Antibody side chains at the surface of a Big-1 domain-containing protein

The surface this antibody Fv covers is a stretch of beta strands and the loops beside them, on a Big-1 domain-containing protein from a Crocinitomicaceae bacterium. The strands present a phenylalanine and several valines among charged residues, while the loops carry acidic side chains and a proline.

Target sequence: MNRENNLYNSRNWAKYLLILFVFIGIQSCYKPKSTIATITVLNDSNNSPVSGATVRLFYEDPTGINTSIIDVQNETTSEGIVNFDFSEYYKDGQAGFAVLDIEVNNTFVGVVQIEERTTTEKTVYL

Starting design: VH: DVQLQESGPSLVKPSQTLSLTCSVTGDLIIRKSWSWIRKFPGNRLEYMGYVDKDGDADYNPSLKSRISITRDTSKNQYYLDLNSVTTEDTATYYCANRTGRYWGQGTLVTVSA VL: DIVLTQSPATLSVTPGNSVSLSCRASQSIRDALHWYQQKSHESPRLLIKAASFLVSGIPSRFSGSGSGTDFTLSINSVETEDFGMYFCQQRYSNFFTFGGGTKLEIK

Co-folded model of the target and the binder:
């Protein structure tokens, strides 16, 4: 077997790999964006971050038929930041947007509007 | 469907304690924070205070020395006690969840000799 | 103490016309303002949360705007069922003060 046939086979394999990389890249470009809310909690007095605060995002059913279908909480990092991923909520044809109440340590601090396939950033003050 | 209903006396004498009950149906009171609000003659609204999901209460400073808000999770009820009432406490009293989404129908309490 | 001043005290309007109701806070409350409607013999009804967020189930002719100290509730093409009292409420502090109200009445 001569070296040229081995090199030709390597070139075909490399072309196949290049086609595979392009195909993977095209698929990555079409993946749906996540639905994320990023909440930053600052002290009202000095704008310093509030670490370890319990942030709750929730939605009250406006009809009163269901309890909240969204009621999540987590704690802020040392930077005063917490992320909520709602991507699974929108996966099954859930549409549009939701307006969630924000509580920090059981205190109302505002609302955030979440939209499908966006990252929404909100700063609130304690 | 979340519903709130106030109950208690419609007439209270000065210096007595006004005691009201809010009965909640369609949700468990442990899942929300709950408030008392009153409306005076002349359409002025006053936020009186709340009890939170942990059962801790906090009160309007103007009322702090004479108000108590408590709950009974087994009865799915929460309560207002307002001590040492005067005729200036005559108002329609509302229970509501703290977000302001759900309100009772209101109950008029008259303070008169 | 945060004082909310609503104006005008009374607003007379012919159905089909648009109106704006004002609420002014004595200090900045950022966007922490709710709007309520109260019709005769009814409980207050939440319309707008956090200055501009329409509560689900409230007609789209209602809208809210403003931040800081100056807030507006707008009703586009007033309908006969819209007459009644309108209250703003601040939620910046723990003890949510209310404005004095605006009465919307038929002209």
């Amino acid at each position: 077997m001569n070296r040229e046939n081995n090199l030709y086979n390597s070139r075909n394999w490399a072309k196949y790999l290049l086609i595979l990389f392009v195909f993977i890249g095209i698929q990555s470009c079409y993946k749906p964006k996540s639905t994320i809310a990023t909440i930053t909690v600052l002290n009202d007095s000095n704008n310093s971050p509030v670490s370890g605060a319990t942030v709750r995002l929730f939605y009250e059913d406006p009809t009163g038929i269901n309890t909240s279908i969204i009621d999540v909480q987590n704690e802020t990092t040392s930077e005063g930041i917490v992320n909520f991923d709602f991507s699974e909520y929108y996966k099954d044809g859930q549409a549009g947007f939701a307006v969630l109440d924000i509580e920090v340590n059981n205190t109302f601090v505002g609302v955030v509007q979440i939209e499908e396939r966006t990252t929404t950033e909100k700063t609130v003050y304690l | 469907d979340v519903q709130l209903q106030e109950s208690g006396p419609s007439l209270v004498k000065p210096s007595q304690t006004l005691s009201l009950t809010c009965s909640v149906t369609g949700d468990l009171i442990i899942r929300k924070s709950w408030s008392w609000i009153r409306k005076f003659p002349g359409n002025r609204l006053e936020y009186m205070g709340y009890v939170d999901k942990d059962g801790d209460a906090d009160y309007n400073p103007s009322l702090k020395s004479r108000i108590s808000i408590t709950r009974d999770t087994s009865k799915n009820q929460y309560y207002l006690d307002l001590n040492s009432v005067t005729t200036e406490d005559t108002a329609t009293y509302y229970c509501a969840n703290r977000t302001g989404r759900y309100w009772g129908q209101g109950t008029l309490v008259t303070v008169s000799a | 103490d945060i004082v909310l001043t609503q104006s005008p005290a009374t607003l007379s309007v012919t159905p089909g016309n648009s109106v704006s109701l004002s609420c002014r806070a004595s200090q900045s409350i950022r966007d922490a303002l709710h709007w309520y409607q109260q019709k005769s013999h009814e409980s207050p009804r939440l319309l707008i949360k956090a200055a501009s967020f329409l509560v689900s189930g409230i007609p789209s002719r209602f809208s809210g705007s403003g931040s800081g100290t100056d807030f507006t509730l707008s009703i586009n093409s007033v309908e006969t069922e819209d007459f009644g009292m309108y209250f703003c409420q601040q939620r910046y502090s723990n003890f949510f003060t209310f404005g004095g109200g605006t009465k919307l009445e038929i002209k």

Numbering runs sequentially along each chain shown. Binder residues are marked VH or VL, and unmarked residues belong to the target. At the start, VL lies over Val99, Phe108 and Val111 and forms salt bridges with Asp44, Asp101 and Lys122, while VH reaches Asn106 and the loop from Glu60 to Pro62. Each candidate is compared with the baseline, the best design up to that point. All structures and outcomes come from comparing computer predictions of the interface, and none is measured.

VH Arg101→Tyr is predicted to boost binding. In CDR-H3, the arginine rests against Pro62, whereas the tyrosine lies against both Pro62 and Glu60. The start of the VH chain also gains contact with Gly64 and Ile65. A flat aromatic ring is a good partner for proline and plausibly covers this loop better, even though a positive charge is given up near acidic residues. The swap is carried forward.

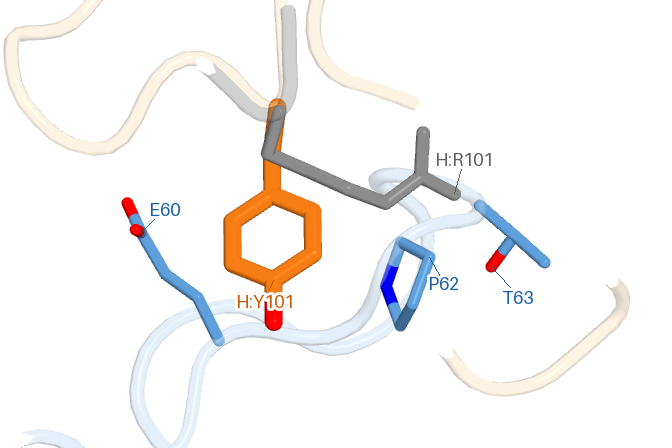
VH Arg101→Tyr beside Glu60, Pro62 and Thr63, with the old side chain gray, the new one orange and target residues blue. Only one of the repeated predictions is pictured each time, with dashes for its possible hydrogen bonds; the text goes by what most predictions agree on, which may be fewer bonds.

With VH Arg98→Tyr, the design is more likely to bind, by the model. This CDR-H3 arginine hydrogen-bonds to the backbone of Asn106. The tyrosine bonds to the backbone of Phe108 instead and also leans on that residue, so the gain may come from pairing a polar anchor with aromatic contact. Nearby, VH Lys53 forms a salt bridge with Glu103 and VH Asp54 hydrogen-bonds to Asn106. The baseline now carries both new tyrosines.

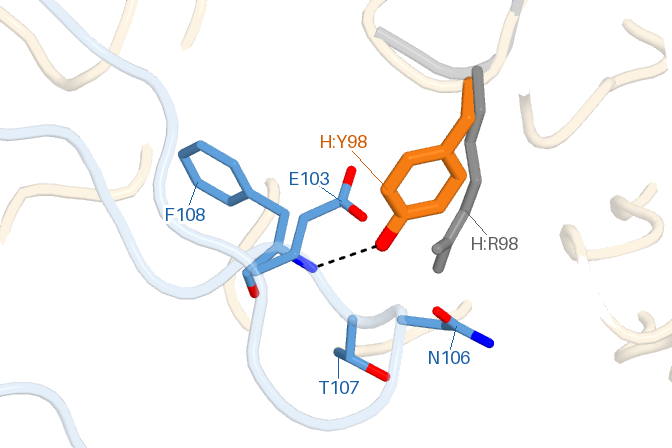
VH Arg98→Tyr with the target's Glu103, Asn106, Thr107 and Phe108.

VL Phe96→Arg scores below the baseline. The CDR-L3 phenylalanine has no consistent contact with the target, and the arginine only grazes Phe108, so the contacts do not explain the drop. This position typically lies where VH and VL meet, and a charge there might unsettle the loops. The phenylalanine stays.

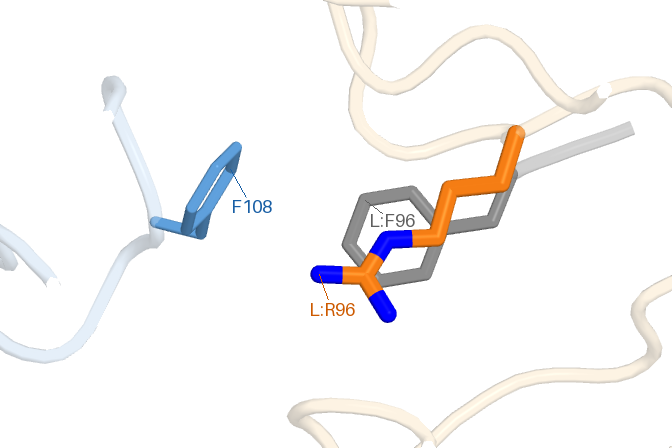
VL Phe96→Arg and the target's Phe108.

VL Phe53→Tyr leaves predicted binding about unchanged. The CDR-L2 phenylalanine covers Val99, Val111 and Gln113, and the tyrosine keeps the valines but loses Gln113. The ring they share seems to do the work, with the hydroxyl finding no partner. The swap is not adopted.

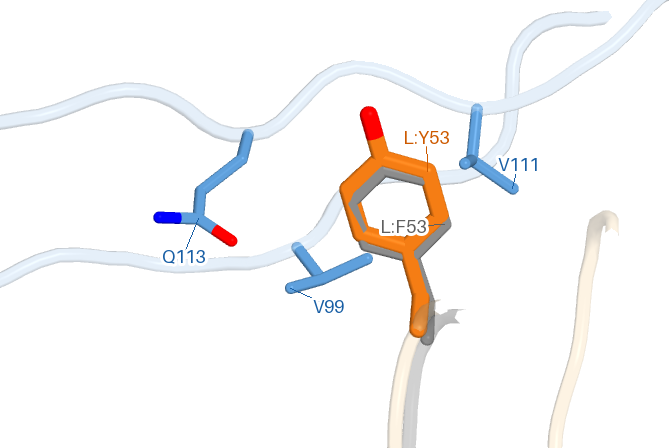
VL Phe53→Tyr with the target's Val99, Val111 and Gln113.

The candidate with VH Asp52→Asn + VL Lys49→Val is far less likely to bind, by the model. In the baseline, the CDR-H2 aspartate just brushes Asn106, while the framework lysine lies along Val99 and Val111 and forms a salt bridge with Asp101. Valine cannot make that bridge, but the candidate has no reliable placement on the target, and this result alone cannot divide the blame. Both swaps are dropped.

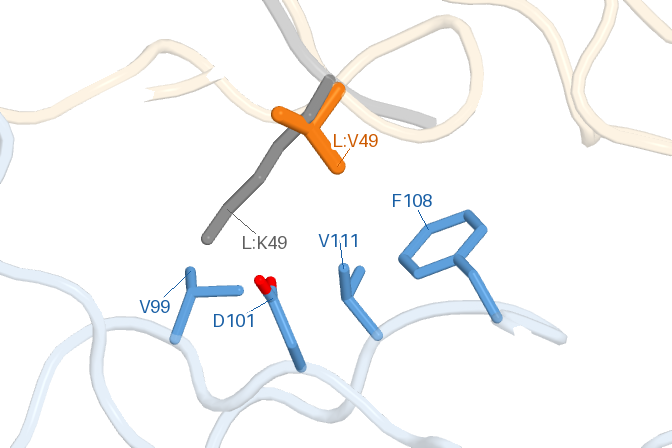
VL Lys49→Val with the target's Val99, Asp101, Phe108 and Val111.

VL Arg91→Leu scores level with the baseline. Both side chains reach from CDR-L3 to Phe108, which suggests that hydrocarbon contact matters more here than charge. CDR-H3 meanwhile trades contacts: VH Thr99 moves from Phe58 to Phe108, VH Tyr101 gains a hydrogen bond to Asp101, and VH Asn97 loses one to Glu60. With no net gain, the baseline stands.

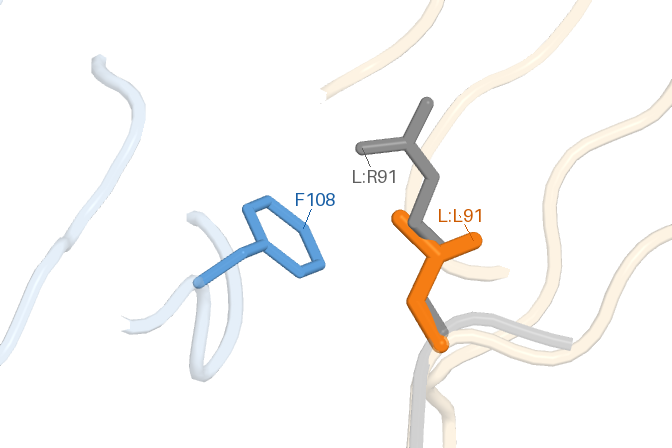
VL Arg91→Leu and the target's Phe108.

VH Tyr98→Asn is predicted to diminish binding sharply. The tyrosine's contact with Phe108 and its hydrogen bond to that backbone both vanish, and the asparagine finds no lasting hold on the target. An amide can hydrogen-bond, but this one is probably too short to reach and has no ring to offer. Tyrosine is retained.

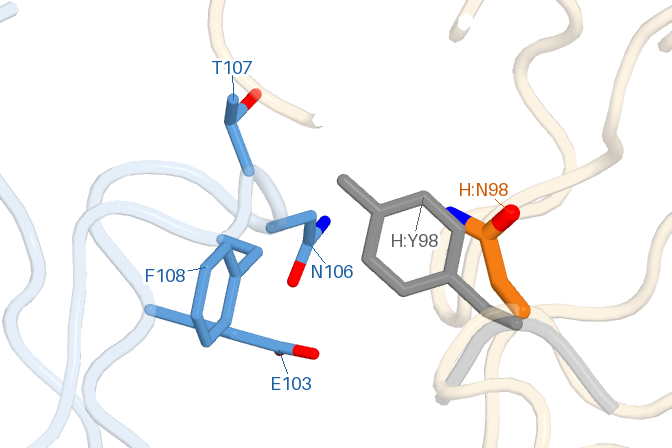
VH Tyr98→Asn with the target's Glu103, Asn106, Thr107 and Phe108.

VH Arg31→Leu + VL Arg30→Gly scores far below the baseline. In CDR-H1, an arginine that skims Arg56 becomes a leucine touching Ile69. In CDR-L1, glycine gives up a salt bridge with Asp44 and contact with Tyr125. VH Lys53 also loses its bonds to Glu103 and Asn106, and new contacts elsewhere do not compensate. Losing the CDR-L1 anchor is a plausible cause, though the swaps are not separated. Neither is kept.

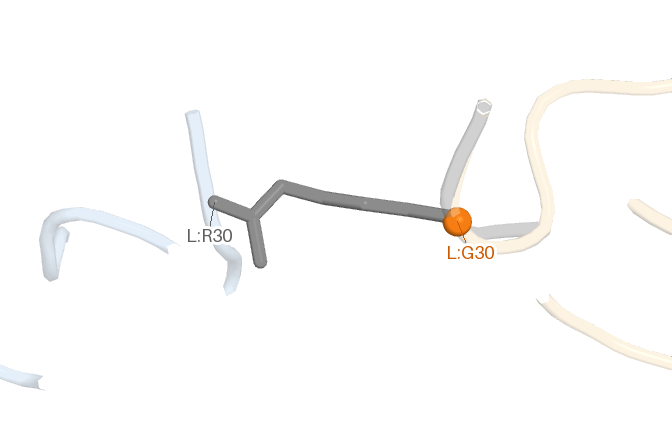
VL Arg30→Gly, with the old binder laid onto the new pose and no target residue close enough to be drawn.

With VL Phe53→Met + VL Arg91→Gly, the design is predicted to bind much more weakly. The pair removes the ring over Val99, Val111 and Gln113 along with a side chain that meets Phe108. The model cannot place this candidate with confidence, so there are no new contacts to interpret. Either loss could weaken the cover over the strands, and the baseline is left as it is.

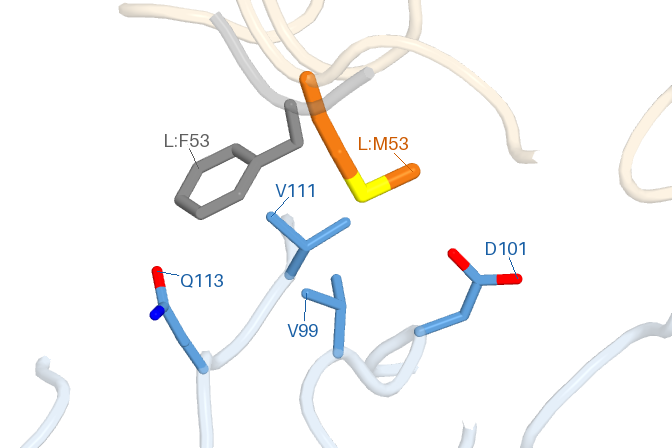
VL Phe53→Met with the target's Val99, Asp101, Val111 and Gln113.

VH Tyr102→Arg makes binding far less likely, by the model. This CDR-H3 tyrosine spreads across Glu60, Pro62 and Gly64 and hydrogen-bonds to the backbone of Asp61. Arginine shifts toward Thr63, bonding to the backbone there and at Pro62, but forms no salt bridge. Despite its acidity, the loop appears to prefer a broad ring to a flexible positive side chain. The swap is set aside.

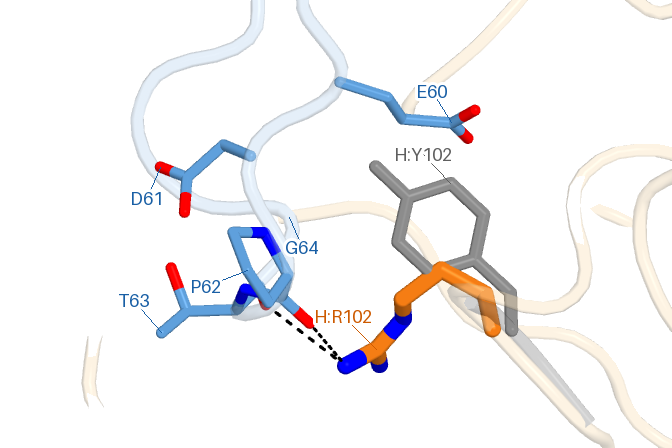
VH Tyr102→Arg beside the target's loop from Glu60 to Gly64.

VL Phe53→Met on its own scores far below the baseline. The phenylalanine's seat on Val99, Val111 and Gln113 gives way to an uncertain pose, so this swap is enough to produce a drop like that of the earlier pair, whatever VL Gly91 adds. Since tyrosine is tolerated and the hydrophobic but flexible methionine is not, the patch probably needs a flat, rigid ring. Phenylalanine remains.

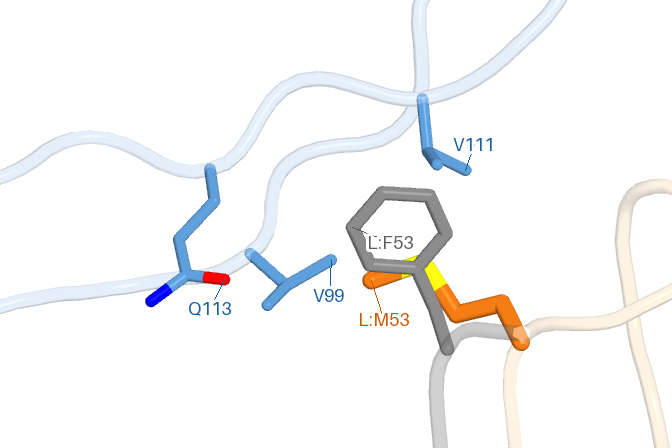
VL Phe53→Met with the target's Val99, Val111 and Gln113.

VH Lys53→Gln is predicted to diminish binding greatly. The CDR-H2 lysine forms a salt bridge with Glu103, hydrogen-bonds to Asn106 and lies against Arg56 despite their like charges. Glutamine makes only glancing contact with these residues. Any relief from repulsion seems to be outweighed by the lost charge pairing and reach, and the lysine is kept.

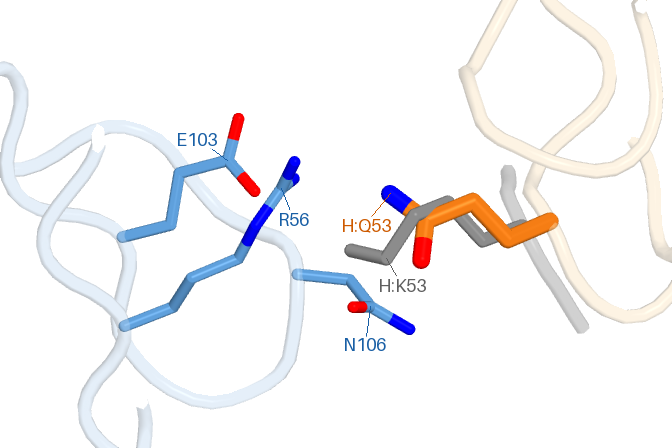
VH Lys53→Gln with the target's Arg56, Glu103 and Asn106.

VL Ala32→Leu + VL Arg91→Leu is predicted to bind more tightly than the baseline. In CDR-L1, alanine hardly reaches Phe108, whereas leucine fits against both Phe108 and Val109. VL Leu91 keeps the arginine's contact with Phe108. VH Thr99 gains Phe108 and VH Tyr101 gains Asp101, while the start of VH loses contacts and VH Lys53 loses its bond to Asn106. Because VL Arg91→Leu alone is neutral, the gain probably comes from VL Leu32 filling space, by itself or together with VL Leu91. Both swaps enter the baseline.

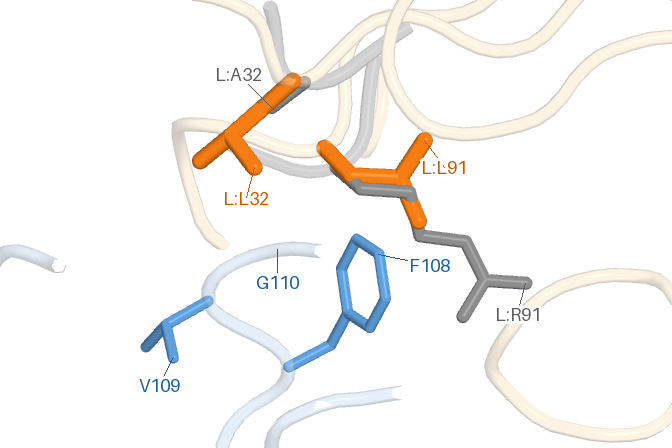
VL Ala32→Leu + VL Arg91→Leu with the target's Phe108, Val109 and Gly110.

VL Lys49→Val + VL Tyr92→His makes little difference to predicted binding. Valine loses the salt bridge with Asp101 and only brushes Val99 and Val111, and the CDR-L3 histidine loses the tyrosine's hydrogen bond and close contact with Asp44. Regained hydrogen bonds from VH Lys53 to Asn106 and VH Tyr98 to the Phe108 backbone may offset this. The bridge to Asp101 thus looks dispensable here. That casts suspicion on VH Asp52→Asn in the earlier pairing, although the baseline has since changed. Neither swap is taken up.

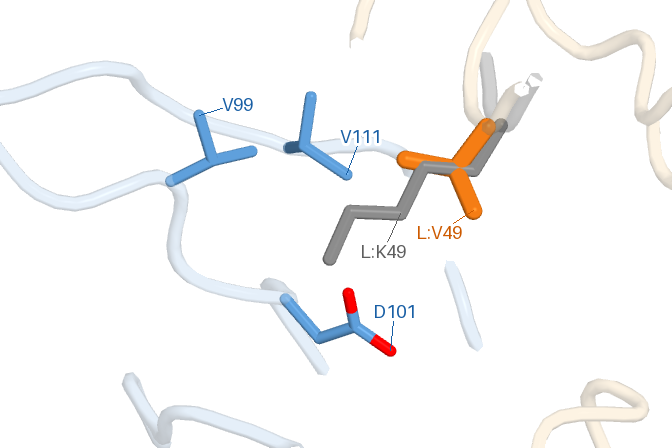
VL Lys49→Val with the target's Val99, Asp101 and Val111.

VH Tyr98→Phe scores below the baseline. Tyrosine sits against Phe108, while phenylalanine only grazes it and Glu103. VH Thr99 loses Phe108 and VH Tyr101 loses Asp101, though some contacts form elsewhere. The hydroxyl may help seat the ring, but the tyrosine shows no hydrogen bond to the target in this baseline, so the explanation is incomplete. Tyrosine stays.

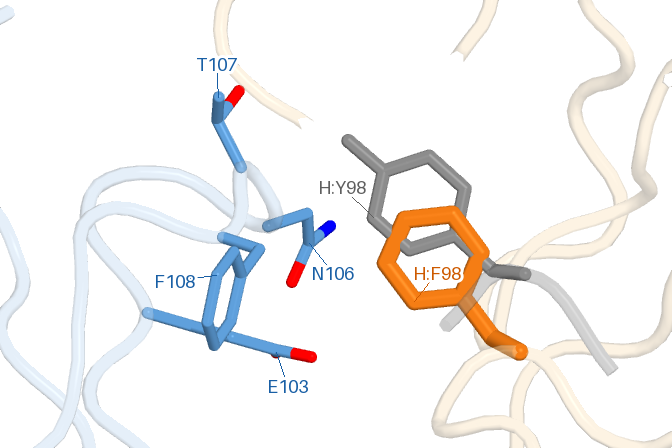
VH Tyr98→Phe with the target's Glu103, Asn106, Thr107 and Phe108.

The best design overall carries VH Arg98→Tyr + VH Arg101→Tyr + VL Ala32→Leu + VL Arg91→Leu. It scores far above the start, and its interface is predicted with confidence.

Final design: VH: DVQLQESGPSLVKPSQTLSLTCSVTGDLIIRKSWSWIRKFPGNRLEYMGYVDKDGDADYNPSLKSRISITRDTSKNQYYLDLNSVTTEDTATYYCANYTGYYWGQGTLVTVSA VL: DIVLTQSPATLSVTPGNSVSLSCRASQSIRDLLHWYQQKSHESPRLLIKAASFLVSGIPSRFSGSGSGTDFTLSINSVETEDFGMYFCQQLYSNFFTFGGGTKLEIK

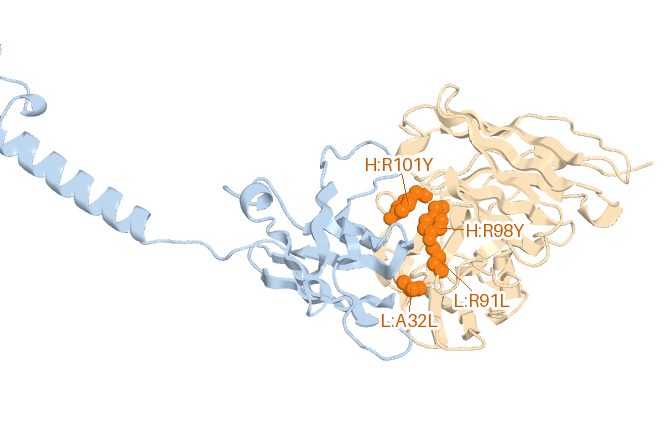
The final complex, with the target pale blue, the binder pale orange and side chains that differ from the start as orange spheres.

The predictions favor a binder that surrounds Phe108 with aromatic and aliphatic side chains. Tyrosine at VH 98 does better than arginine, asparagine or phenylalanine, and leucine at VL 32 extends the cover to Val109 alongside VL Leu91, VL His34 and VH Thr99. Over Val99 and Val111, they favor phenylalanine or tyrosine at VL 53. On the loop around Glu60 and Pro62, they prefer tyrosine to arginine at both VH 101 and VH 102.

Charge appears most useful where it has a specific partner: VH Lys53 with Glu103 and, less certainly, VL Arg30 with Asp44. The salt bridges from VH Lys32 to Glu60 and VL Asp31 to Lys122 are untested. The predictions advise against methionine at VL 53, arginine at VL 96, glutamine at VH 53, and trading the CDR-H3 tyrosines for small polar or positive side chains, even though the surface they face is acidic.